The target is arsenate reductase from Gammaproteobacteria.

Target sequence: MSLVTLYHNPNCSKSRQTKALLEKKDVTFTTIEYLKTPLSAEEIMDLASLLGVNVRDMTRSGETAYKEQELAKAGNNQLANAIAVSPILLQRPIVVKGNNARICRPPEKVLELLD

Starting nanobody, numbered sequentially along its chain: QVQLVESGGALVQPGGSLRLSCAASGFTDSIIIMRWYRQAPGKEREWVAAINRNTGFATYEDSVKGRFTISRDDARNTVYLQMNSLKPEDTAVYYCAARVLDPELGRTRLALKSHWGQGTQVTVSS

Here is the predicted structure of the unmutated complex.
Amino acid sequence: MSLVTLYHNPNCSKSRQTKALLEKKDVTFTTIEYLKTPLSAEEIMDLASLLGVNVRDMTRSGETAYKEQELAKAGNNQLANAIAVSPILLQRPIVVKGNNARICRPPEKVLELLD
Amino acid sequence: QVQLVESGGALVQPGGSLRLSCAASGFTDSIIIMRWYRQAPGKEREWVAAINRNTGFATYEDSVKGRFTISRDDARNTVYLQMNSLKPEDTAVYYCAARVLDPELGRTRLALKSHWGQGTQVTVSS
Repeated sequence: MSLVTLYHNPNCSKSRQTKALLEKKDVTFTTIEYLKTPLSAEEIMDLASLLGVNVRDMTRSGETAYKEQELAKAGNNQLANAIAVSPILLQRPIVVKGNNARICRPPEKVLELLD
Repeated sequence: QVQLVESGGALVQPGGSLRLSCAASGFTDSIIIMRWYRQAPGKEREWVAAINRNTGFATYEDSVKGRFTISRDDARNTVYLQMNSLKPEDTAVYYCAARVLDPELGRTRLALKSHWGQGTQVTVSS
């Protein structure tokens, strides 16, 4: 049995739509509001590996924190640390099922995890 | 219980190459991610490379990108680190780590923990 975890921002429409898809499909899942419960740098690196992306590809480069911390030339380690300190930088929503994950932009990408 | 054994560390000249191996045994189906770390004298252990066991997707620390390649052999439950164009700065003990599902962690987050090998010494010296 694979646990399903949604990394959620309730102020983000795509995050809400992804949650609604999980509910419509009657999926049992855990929700983490990552702005309230920030991920550690190690957890960010785990997500990057599960997603099959570099940390940059899960980082919101349009945020003020991105420019203020001068992250344009940062590597994976520095970006993971930056997201841990400034969780607004995390791209969302992310859904994890077992050893697979998706950035659900568009929200329908969550369906790729559900058989 | 996952067990990891590294091998392949040696003394090499600058510009040389080495291939490190990390053989996994035990409950290897619980392994999600394999990583290489290194620790130079007087420095903190640092992440070097990672590979997703399921997809084979690899990521690298910037200072080794283009010179090091992590790969896997699923039939042998082994990951490799091919290190080319070695520099004195690459001198370190290299550690293999497996990120495995930890059933004792709570339901509120991704529940992975590390299992570590014993390390293998790489020395790059002229």

All structures and binding changes described here are computed predictions, not experimental observations.

Step 1. What is the predicted binding outcome of p.Ile33Tyr?

Prediction: A large reduction, so the starting design stays. In the binder's CDR1, Ile33 rests against target helix residues Asp46 and Ser49. Tyrosine keeps both contacts and adds a hydrogen bond to Asp46, so the contacts alone do not explain the drop. The ring may be too bulky this close to the helix.

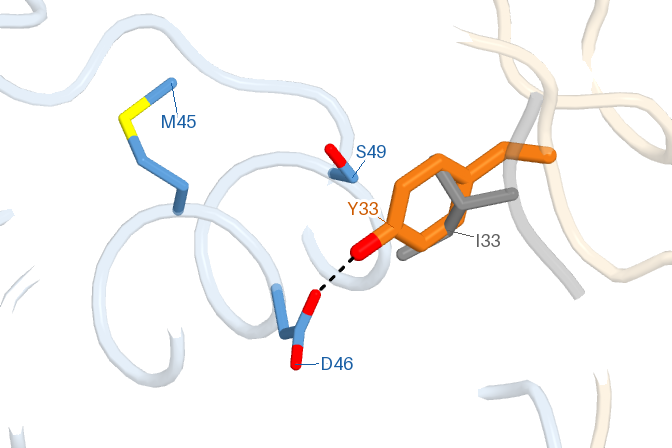
The p.Ile33Tyr substitution, with the old side chain in gray, the new one in orange, and target Met45, Asp46 and Ser49 in blue. The close-ups each come from a single predicted structure, whose polar contacts are dashed; a bond that most other predictions lack is treated as absent in the text.

Step 2. Does the p.Phe57Val + p.Leu112Val variant retain less modelled affinity than the best design so far?

Prediction: Yes, it retains less and is set aside. Phe57 in CDR2 lies against target loop residues Gly52 and Val53, whereas valine reaches only Gly52. In CDR3, Val112 still meets target Asp46, as leucine does. Reduced coverage of the loop is a plausible cause, though neither substitution is tested alone.

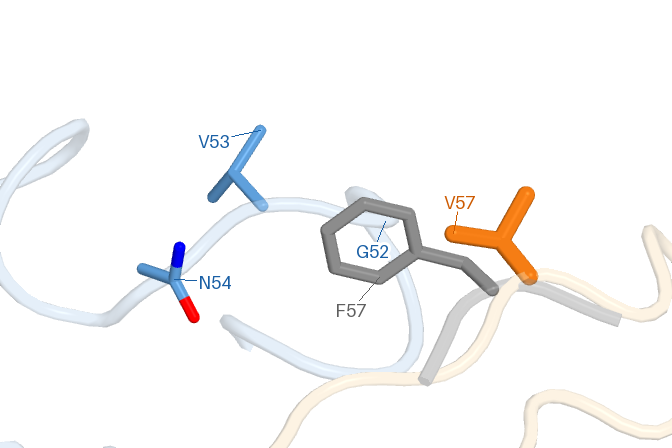
The p.Phe57Val substitution beside target Gly52, Val53 and Asn54.

Step 3. What is expected to happen to binding with p.Arg109Lys + p.Leu112Asp?

Prediction: It improves, and both substitutions are carried forward. Binder Arg109 touches target Ile32 and forms a salt bridge with Glu43, while binder Leu112 touches target Asp46. Neither replacement makes a lasting contact. Instead the pose shifts: binder Arg107 takes over Ile32 and Glu43, and framework Tyr37 hydrogen-bonds to target Glu42. This arrangement appears to outweigh contacts lost by binder Arg99 and Leu110.

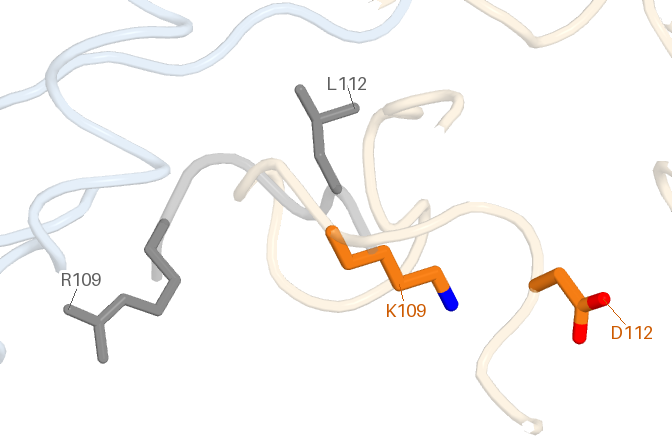
The p.Arg109Lys + p.Leu112Asp pair, with the old binder overlaid on the new pose and no target residue near enough to draw.

Step 4. True or false: relative to the best design so far, p.Asn54Gly + p.Arg107Pro is predicted to favor binding.

Prediction: False; binding is about the same, and the pair is not kept. Glycine loses binder Asn54's hydrogen bond to target Asn100. Proline gives up binder Arg107's contacts with target Ile32, Pro38 and Glu43, and only grazes Tyr7 and Val96. A new backbone hydrogen bond from framework Trp47 to target Asn77 may compensate, but the contacts do not fully explain the tie.

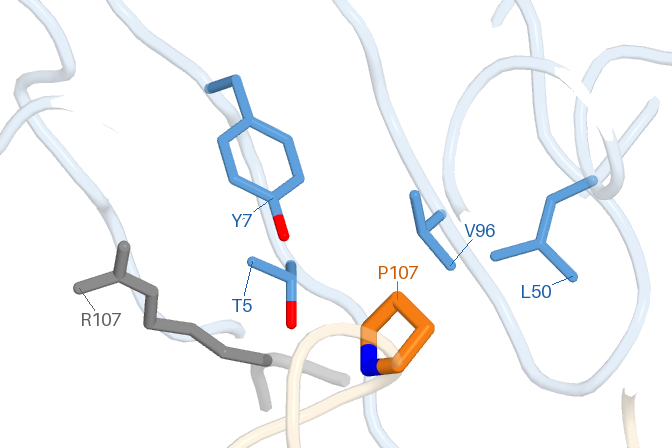
The p.Arg107Pro substitution near target Thr5, Tyr7, Leu50 and Val96, with the old binder overlaid on the new pose.

Step 5. Does p.Asn54Ile + p.Leu101Pro undermine what the best design so far is modelled to do well?

Prediction: Yes, severely, and the pair is dropped. Binder Asn54 touches target Asn99 and hydrogen-bonds to Asn100, while Leu101 in CDR3 lies against target Leu3 and Gly98. Neither new residue holds a contact, and the pose moves. Isoleucine lacks a polar side chain and proline restricts the backbone, so either could contribute.

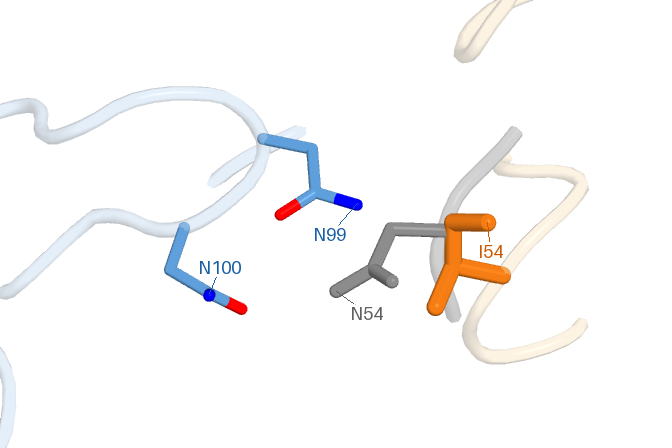
The p.Asn54Ile substitution beside target Asn99 and Asn100.

Step 6. What impact does p.Asp29Ser + p.Leu101Pro have on computed binding strength?

Prediction: It decreases sharply, so neither substitution is kept. Binder position 29 has no stable contact with either side chain. Pro101 again loses leucine's hold on target Leu3 and Gly98, merely brushing Asn99. The pose shifts, and binder Thr108 lets go of target Asp46. The recurring proline is the likelier cause, although it is not isolated.

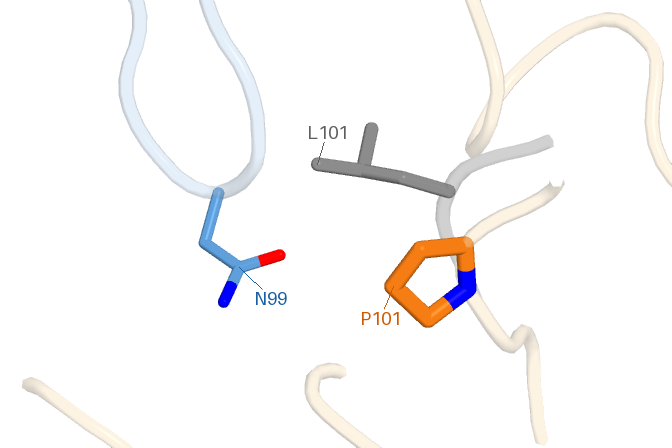
The p.Leu101Pro substitution near target Asn99, with the old binder overlaid on the new pose.

Step 7. What is the predicted binding outcome of p.Asn52Phe + p.Pro103Ala?

Prediction: A large reduction, and the pair is set aside. Asn52 in CDR2 hydrogen-bonds to the backbone of target Ser49. Phenylalanine trades that bond for packing against Ser49, Leu50 and Asn99, while binder Ile32 loses target Asn99 and binder Ile33 loses target Leu50. Binder position 103 only skims target Leu3 before and after, so the lost bond and crowding by the ring seem more relevant.

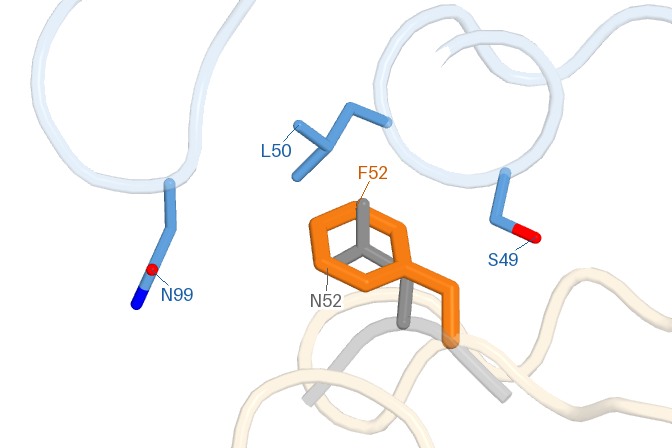
The p.Asn52Phe substitution among target Ser49, Leu50 and Asn99.

Step 8. Does the p.Leu101Pro + p.Gly106Leu variant retain less predicted affinity than the best design so far?

Prediction: Yes, it retains less and is not adopted. Binder Leu101's contacts with target Leu3 and Gly98 disappear, as does the backbone hydrogen bond from binder Gly106 to target Thr5. Neighboring Arg107 also releases target Ile32 and Glu43. Adding a proline and removing a glycine both limit backbone shapes, which may keep CDR3 from settling onto the target.

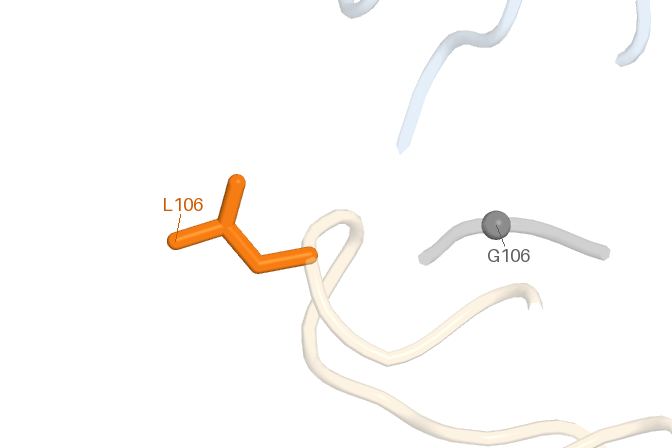
The p.Gly106Leu substitution, with the old binder overlaid on the new pose and no target residue within drawing range.

Step 9. What is expected to happen to binding with p.Ile32Tyr + p.Thr108His?

Prediction: It gets weaker, so the pair is dropped. Binder Ile32 touches target Leu50 and Asn99, but tyrosine keeps only Asn99. Binder Thr108 sits against target Asp46 and hydrogen-bonds to it, whereas histidine makes just a glancing contact with Gly98. Both substitutions replace a compact branched side chain with a ring, and either may fit less well.

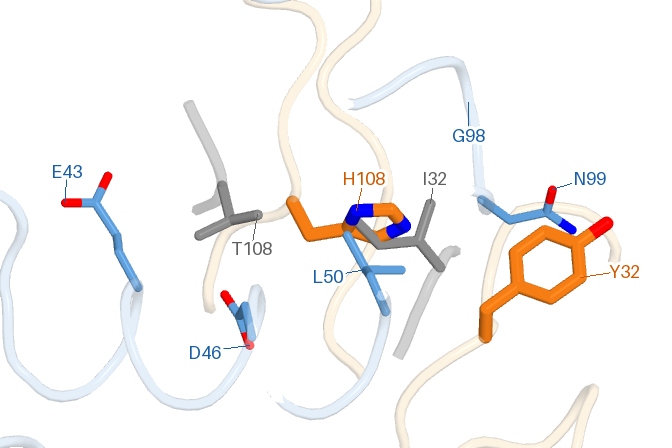
The p.Ile32Tyr + p.Thr108His pair with target Glu43, Asp46, Leu50, Gly98 and Asn99.

Step 10. True or false: relative to the best design so far, p.Ile33Arg + p.Phe57Glu is predicted to favor binding.

Prediction: False; it strongly disfavors binding and is not kept. Binder Ile33 covers target Asp46, Ser49 and Leu50, and binder Phe57 covers target Gly52 and Val53. The variant cannot be placed reliably on the target, so its contacts are unknown. Putting charges at these hydrophobic packing positions is probably costly, since charged groups must shed water to be buried.

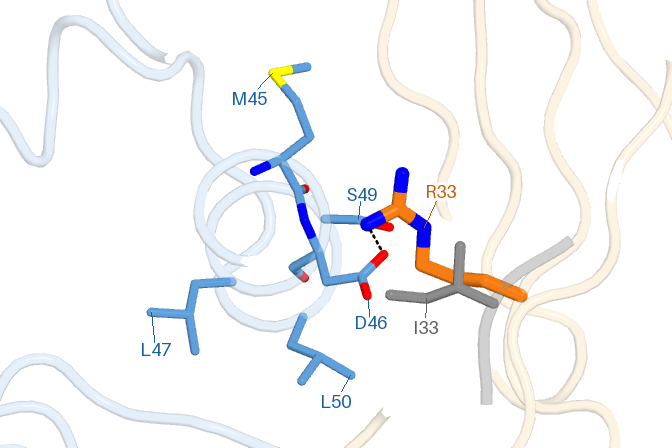
The p.Ile33Arg substitution with target Met45, Asp46, Leu47, Ser49 and Leu50.

Step 11. Does p.Lys109Arg undermine what the best design so far is modelled to do well?

Prediction: Yes, it does, and binder Lys109 stays. Although lysine has no persistent contact and arginine reaches target Ile32, the pose shifts. Binder Arg107 loses target Ile32 and Glu43, and binder Tyr37 loses its bond to target Glu42, undoing the gains of step 3. Other contacts form but apparently do not compensate. Lysine may help through the pose it permits.

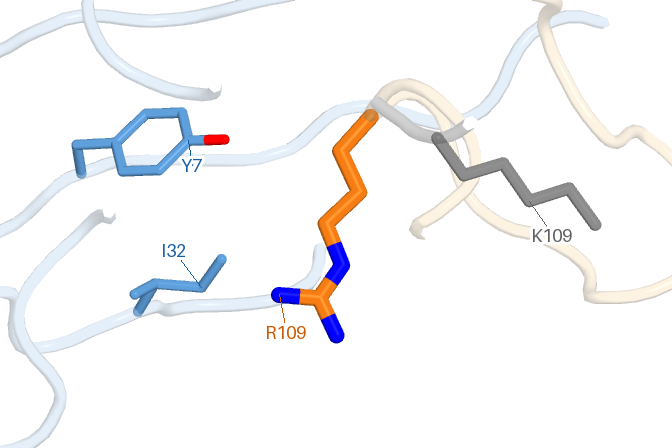
The p.Lys109Arg substitution near target Tyr7 and Ile32, with the old binder overlaid on the new pose.

Step 12. What impact does p.Arg35Asn + p.Arg99Tyr have on computed binding strength?

Prediction: It decreases greatly, and the pair is set aside. Binder Arg35 forms salt bridges with target Glu42 and Asp46, and binder Arg99 also pairs with Asp46. No trustworthy pose emerges for the variant. Removing both positive charges probably leaves this acidic helix face poorly matched, but the result cannot show whether each arginine is needed.

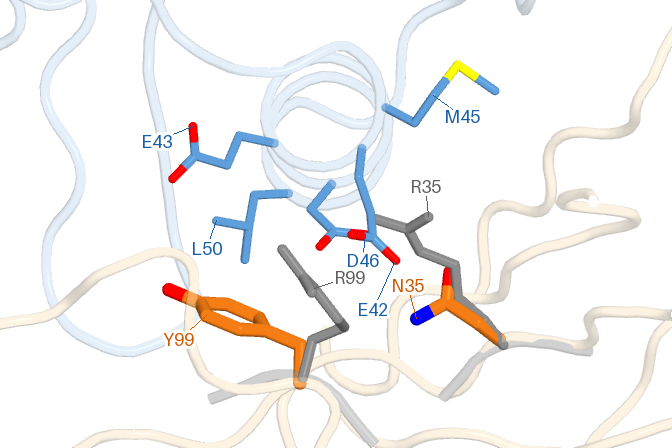
The p.Arg35Asn + p.Arg99Tyr pair with target Glu42, Glu43, Met45, Asp46 and Leu50.

Step 13. What is the predicted binding outcome of p.Arg53Ser + p.Arg107Leu?

Prediction: A reduction, so neither is carried forward. Binder Arg53 has only a faint contact with target Asn99, which serine loses. Binder Leu107 settles on target Leu50 in a shifted pose, giving up arginine's contact with Ile32, salt bridge to Glu43 and hydrogen bond to the Pro38 backbone. Binder Thr108 also leaves target Asp46. These polar losses may outweigh the new hydrophobic contact.

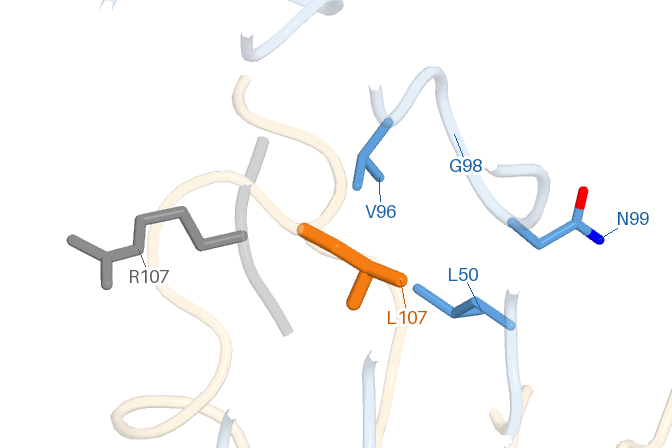
The p.Arg107Leu substitution near target Leu50, Val96, Gly98 and Asn99, with the old binder overlaid on the new pose.

Step 14. Does the p.Arg107Asn variant retain less modelled affinity than the best design so far?

Prediction: Yes, it retains less, and binder Arg107 stays. The shorter, neutral asparagine makes a backbone hydrogen bond to target Thr5 in place of the contacts with Ile32, Pro38 and Glu43. Binder Thr108 again loses target Asp46. Arginine seems useful here, yet the proline variant in step 4 ties despite similar losses, so the missing salt bridge cannot be the whole explanation.

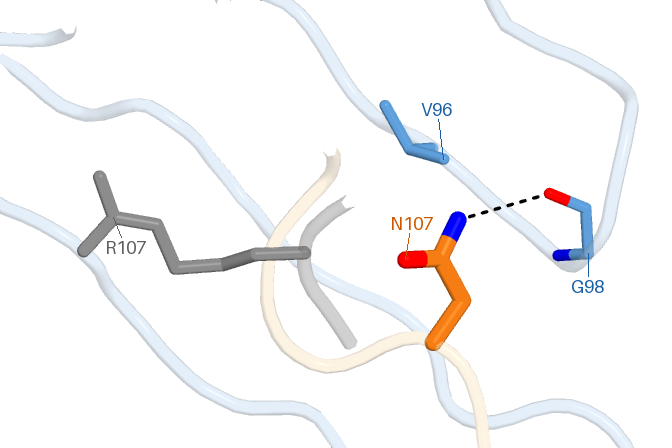
The p.Arg107Asn substitution near target Val96 and Gly98, with the old binder overlaid on the new pose.

Step 15. What is expected to happen to binding with p.Leu110Tyr + p.Asp112Leu?

Prediction: It improves, making this the best design so far. Neither old residue has a lasting contact. In a shifted pose, binder Tyr110 lies against target Leu50, Val96 and Gly98, hydrogen-bonds to Asn99 and makes a backbone hydrogen bond to Thr5. The restored binder Leu112 meets target Asp46, and the backbone of binder Thr108 bonds to target Thr30. Tyrosine plausibly suits this nonpolar patch with a polar rim, though the gain belongs to the pair.

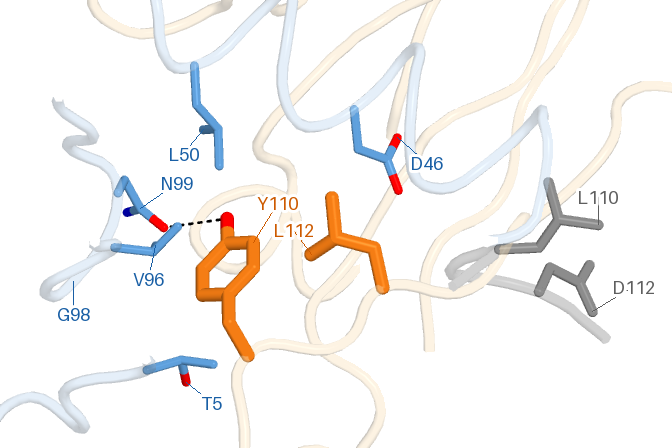
The p.Leu110Tyr + p.Asp112Leu pair with target Thr5, Asp46, Leu50, Val96, Gly98 and Asn99, the old binder overlaid on the new pose.

Step 16. True or false: relative to the best design so far, p.Arg35Ile is predicted to favor binding.

Prediction: True, and the substitution is kept. Binder Arg35's salt bridges to target Glu42 and Asp46 give way to isoleucine's slight contact with Asp46. Binder Arg99 now lies against Asp46, binder Lys109 reaches target Ile32, and binder Tyr110 gains packing with target Thr5 while losing its Asn99 bond. With Arg99 pairing with both acids, a second arginine may be dispensable, and a smaller residue may let the interface settle.

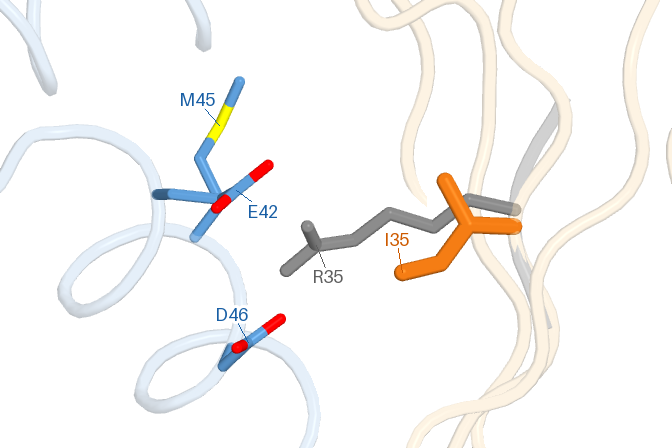
The p.Arg35Ile substitution facing target Glu42, Met45 and Asp46.

Step 17. Does p.Gly106Ser + p.Thr108Lys undermine what the best design so far is modelled to do well?

Prediction: No, it keeps pace, but it is not adopted. Binder position 106 only brushes target Leu3 as either glycine or serine. Binder Lys108 preserves threonine's hydrogen bond to target Thr30. That bond uses the binder's backbone, which probably explains why such a different side chain is tolerated.

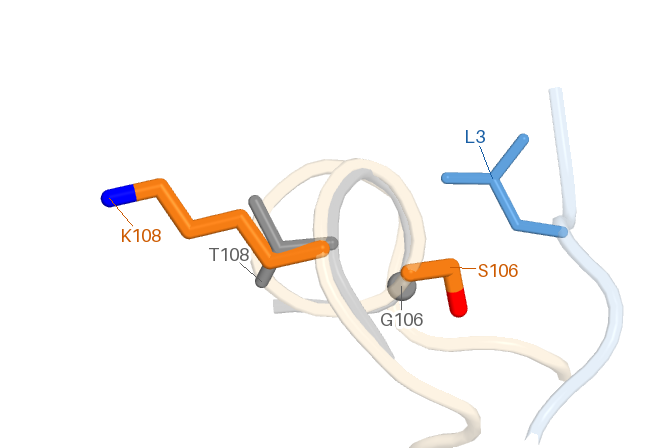
The p.Gly106Ser + p.Thr108Lys pair with target Leu3.

Step 18. What impact does p.Leu112Tyr have on computed binding strength?

Prediction: It decreases, so binder Leu112 stays. Leucine rests on target Asp46, whereas tyrosine reaches Leu50 and hydrogen-bonds to the Gly98 backbone. Meanwhile binder Tyr37, Thr108 and Lys109 lose target Glu42, Thr30 and Ile32, respectively. The new ring may compete for the patch that binder Tyr110 already occupies, disturbing the surrounding fit.

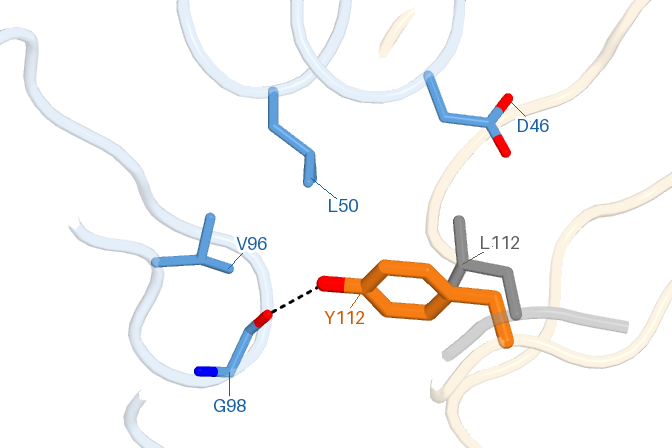
The p.Leu112Tyr substitution with target Asp46, Leu50, Val96 and Gly98.

The best design overall comes from step 16 and is predicted to bind far better than the start, with a confidently modelled interface. It carries p.Arg35Ile + p.Arg109Lys + p.Leu110Tyr, position 112 having returned to leucine.

Final sequence: QVQLVESGGALVQPGGSLRLSCAASGFTDSIIIMIWYRQAPGKEREWVAAINRNTGFATYEDSVKGRFTISRDDARNTVYLQMNSLKPEDTAVYYCAARVLDPELGRTKYALKSHWGQGTQVTVSS

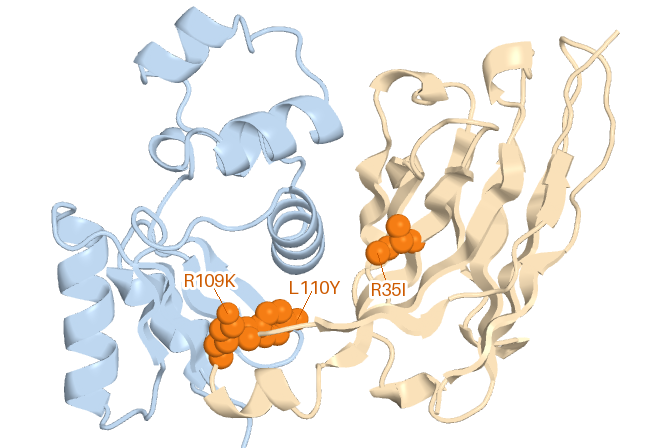
The whole final complex, with the target in pale blue, the binder in pale orange and the side chains that differ from the start as orange spheres.

The predictions favor a binder that meets the target's acidic helix with well-placed charge and compact packing. Binder Arg99 pairs with target Glu42 and Asp46, binder Tyr37 hydrogen-bonds to Glu42, and the binder's aliphatic Ile33 and Leu112 rest on Asp46. With these in place, isoleucine is preferred to arginine at binder position 35. Farther along the helix, the binder's small, polar Asn52 bonds to the backbone of target Ser49.

Around this core, the favored design uses aromatic side chains: Tyr110 on target Thr5, Leu50, Val96 and Gly98, Phe57 on target Gly52 and Val53, and framework Trp47, which is never varied, on target Met45, Asn76 and Asn77. Lysine is preferred to arginine at binder position 109 where the two are compared, and positions 106 and 108 allow some variation in the final pose.

On the binder, the predictions argue against tyrosine at 33 or 112 and, in the earlier pose, asparagine at 107. From paired substitutions only, they also caution against phenylalanine at 52, a smaller residue at 57, charges at 33 and 57, proline at 101, and removing the arginines at 35 and 99 together.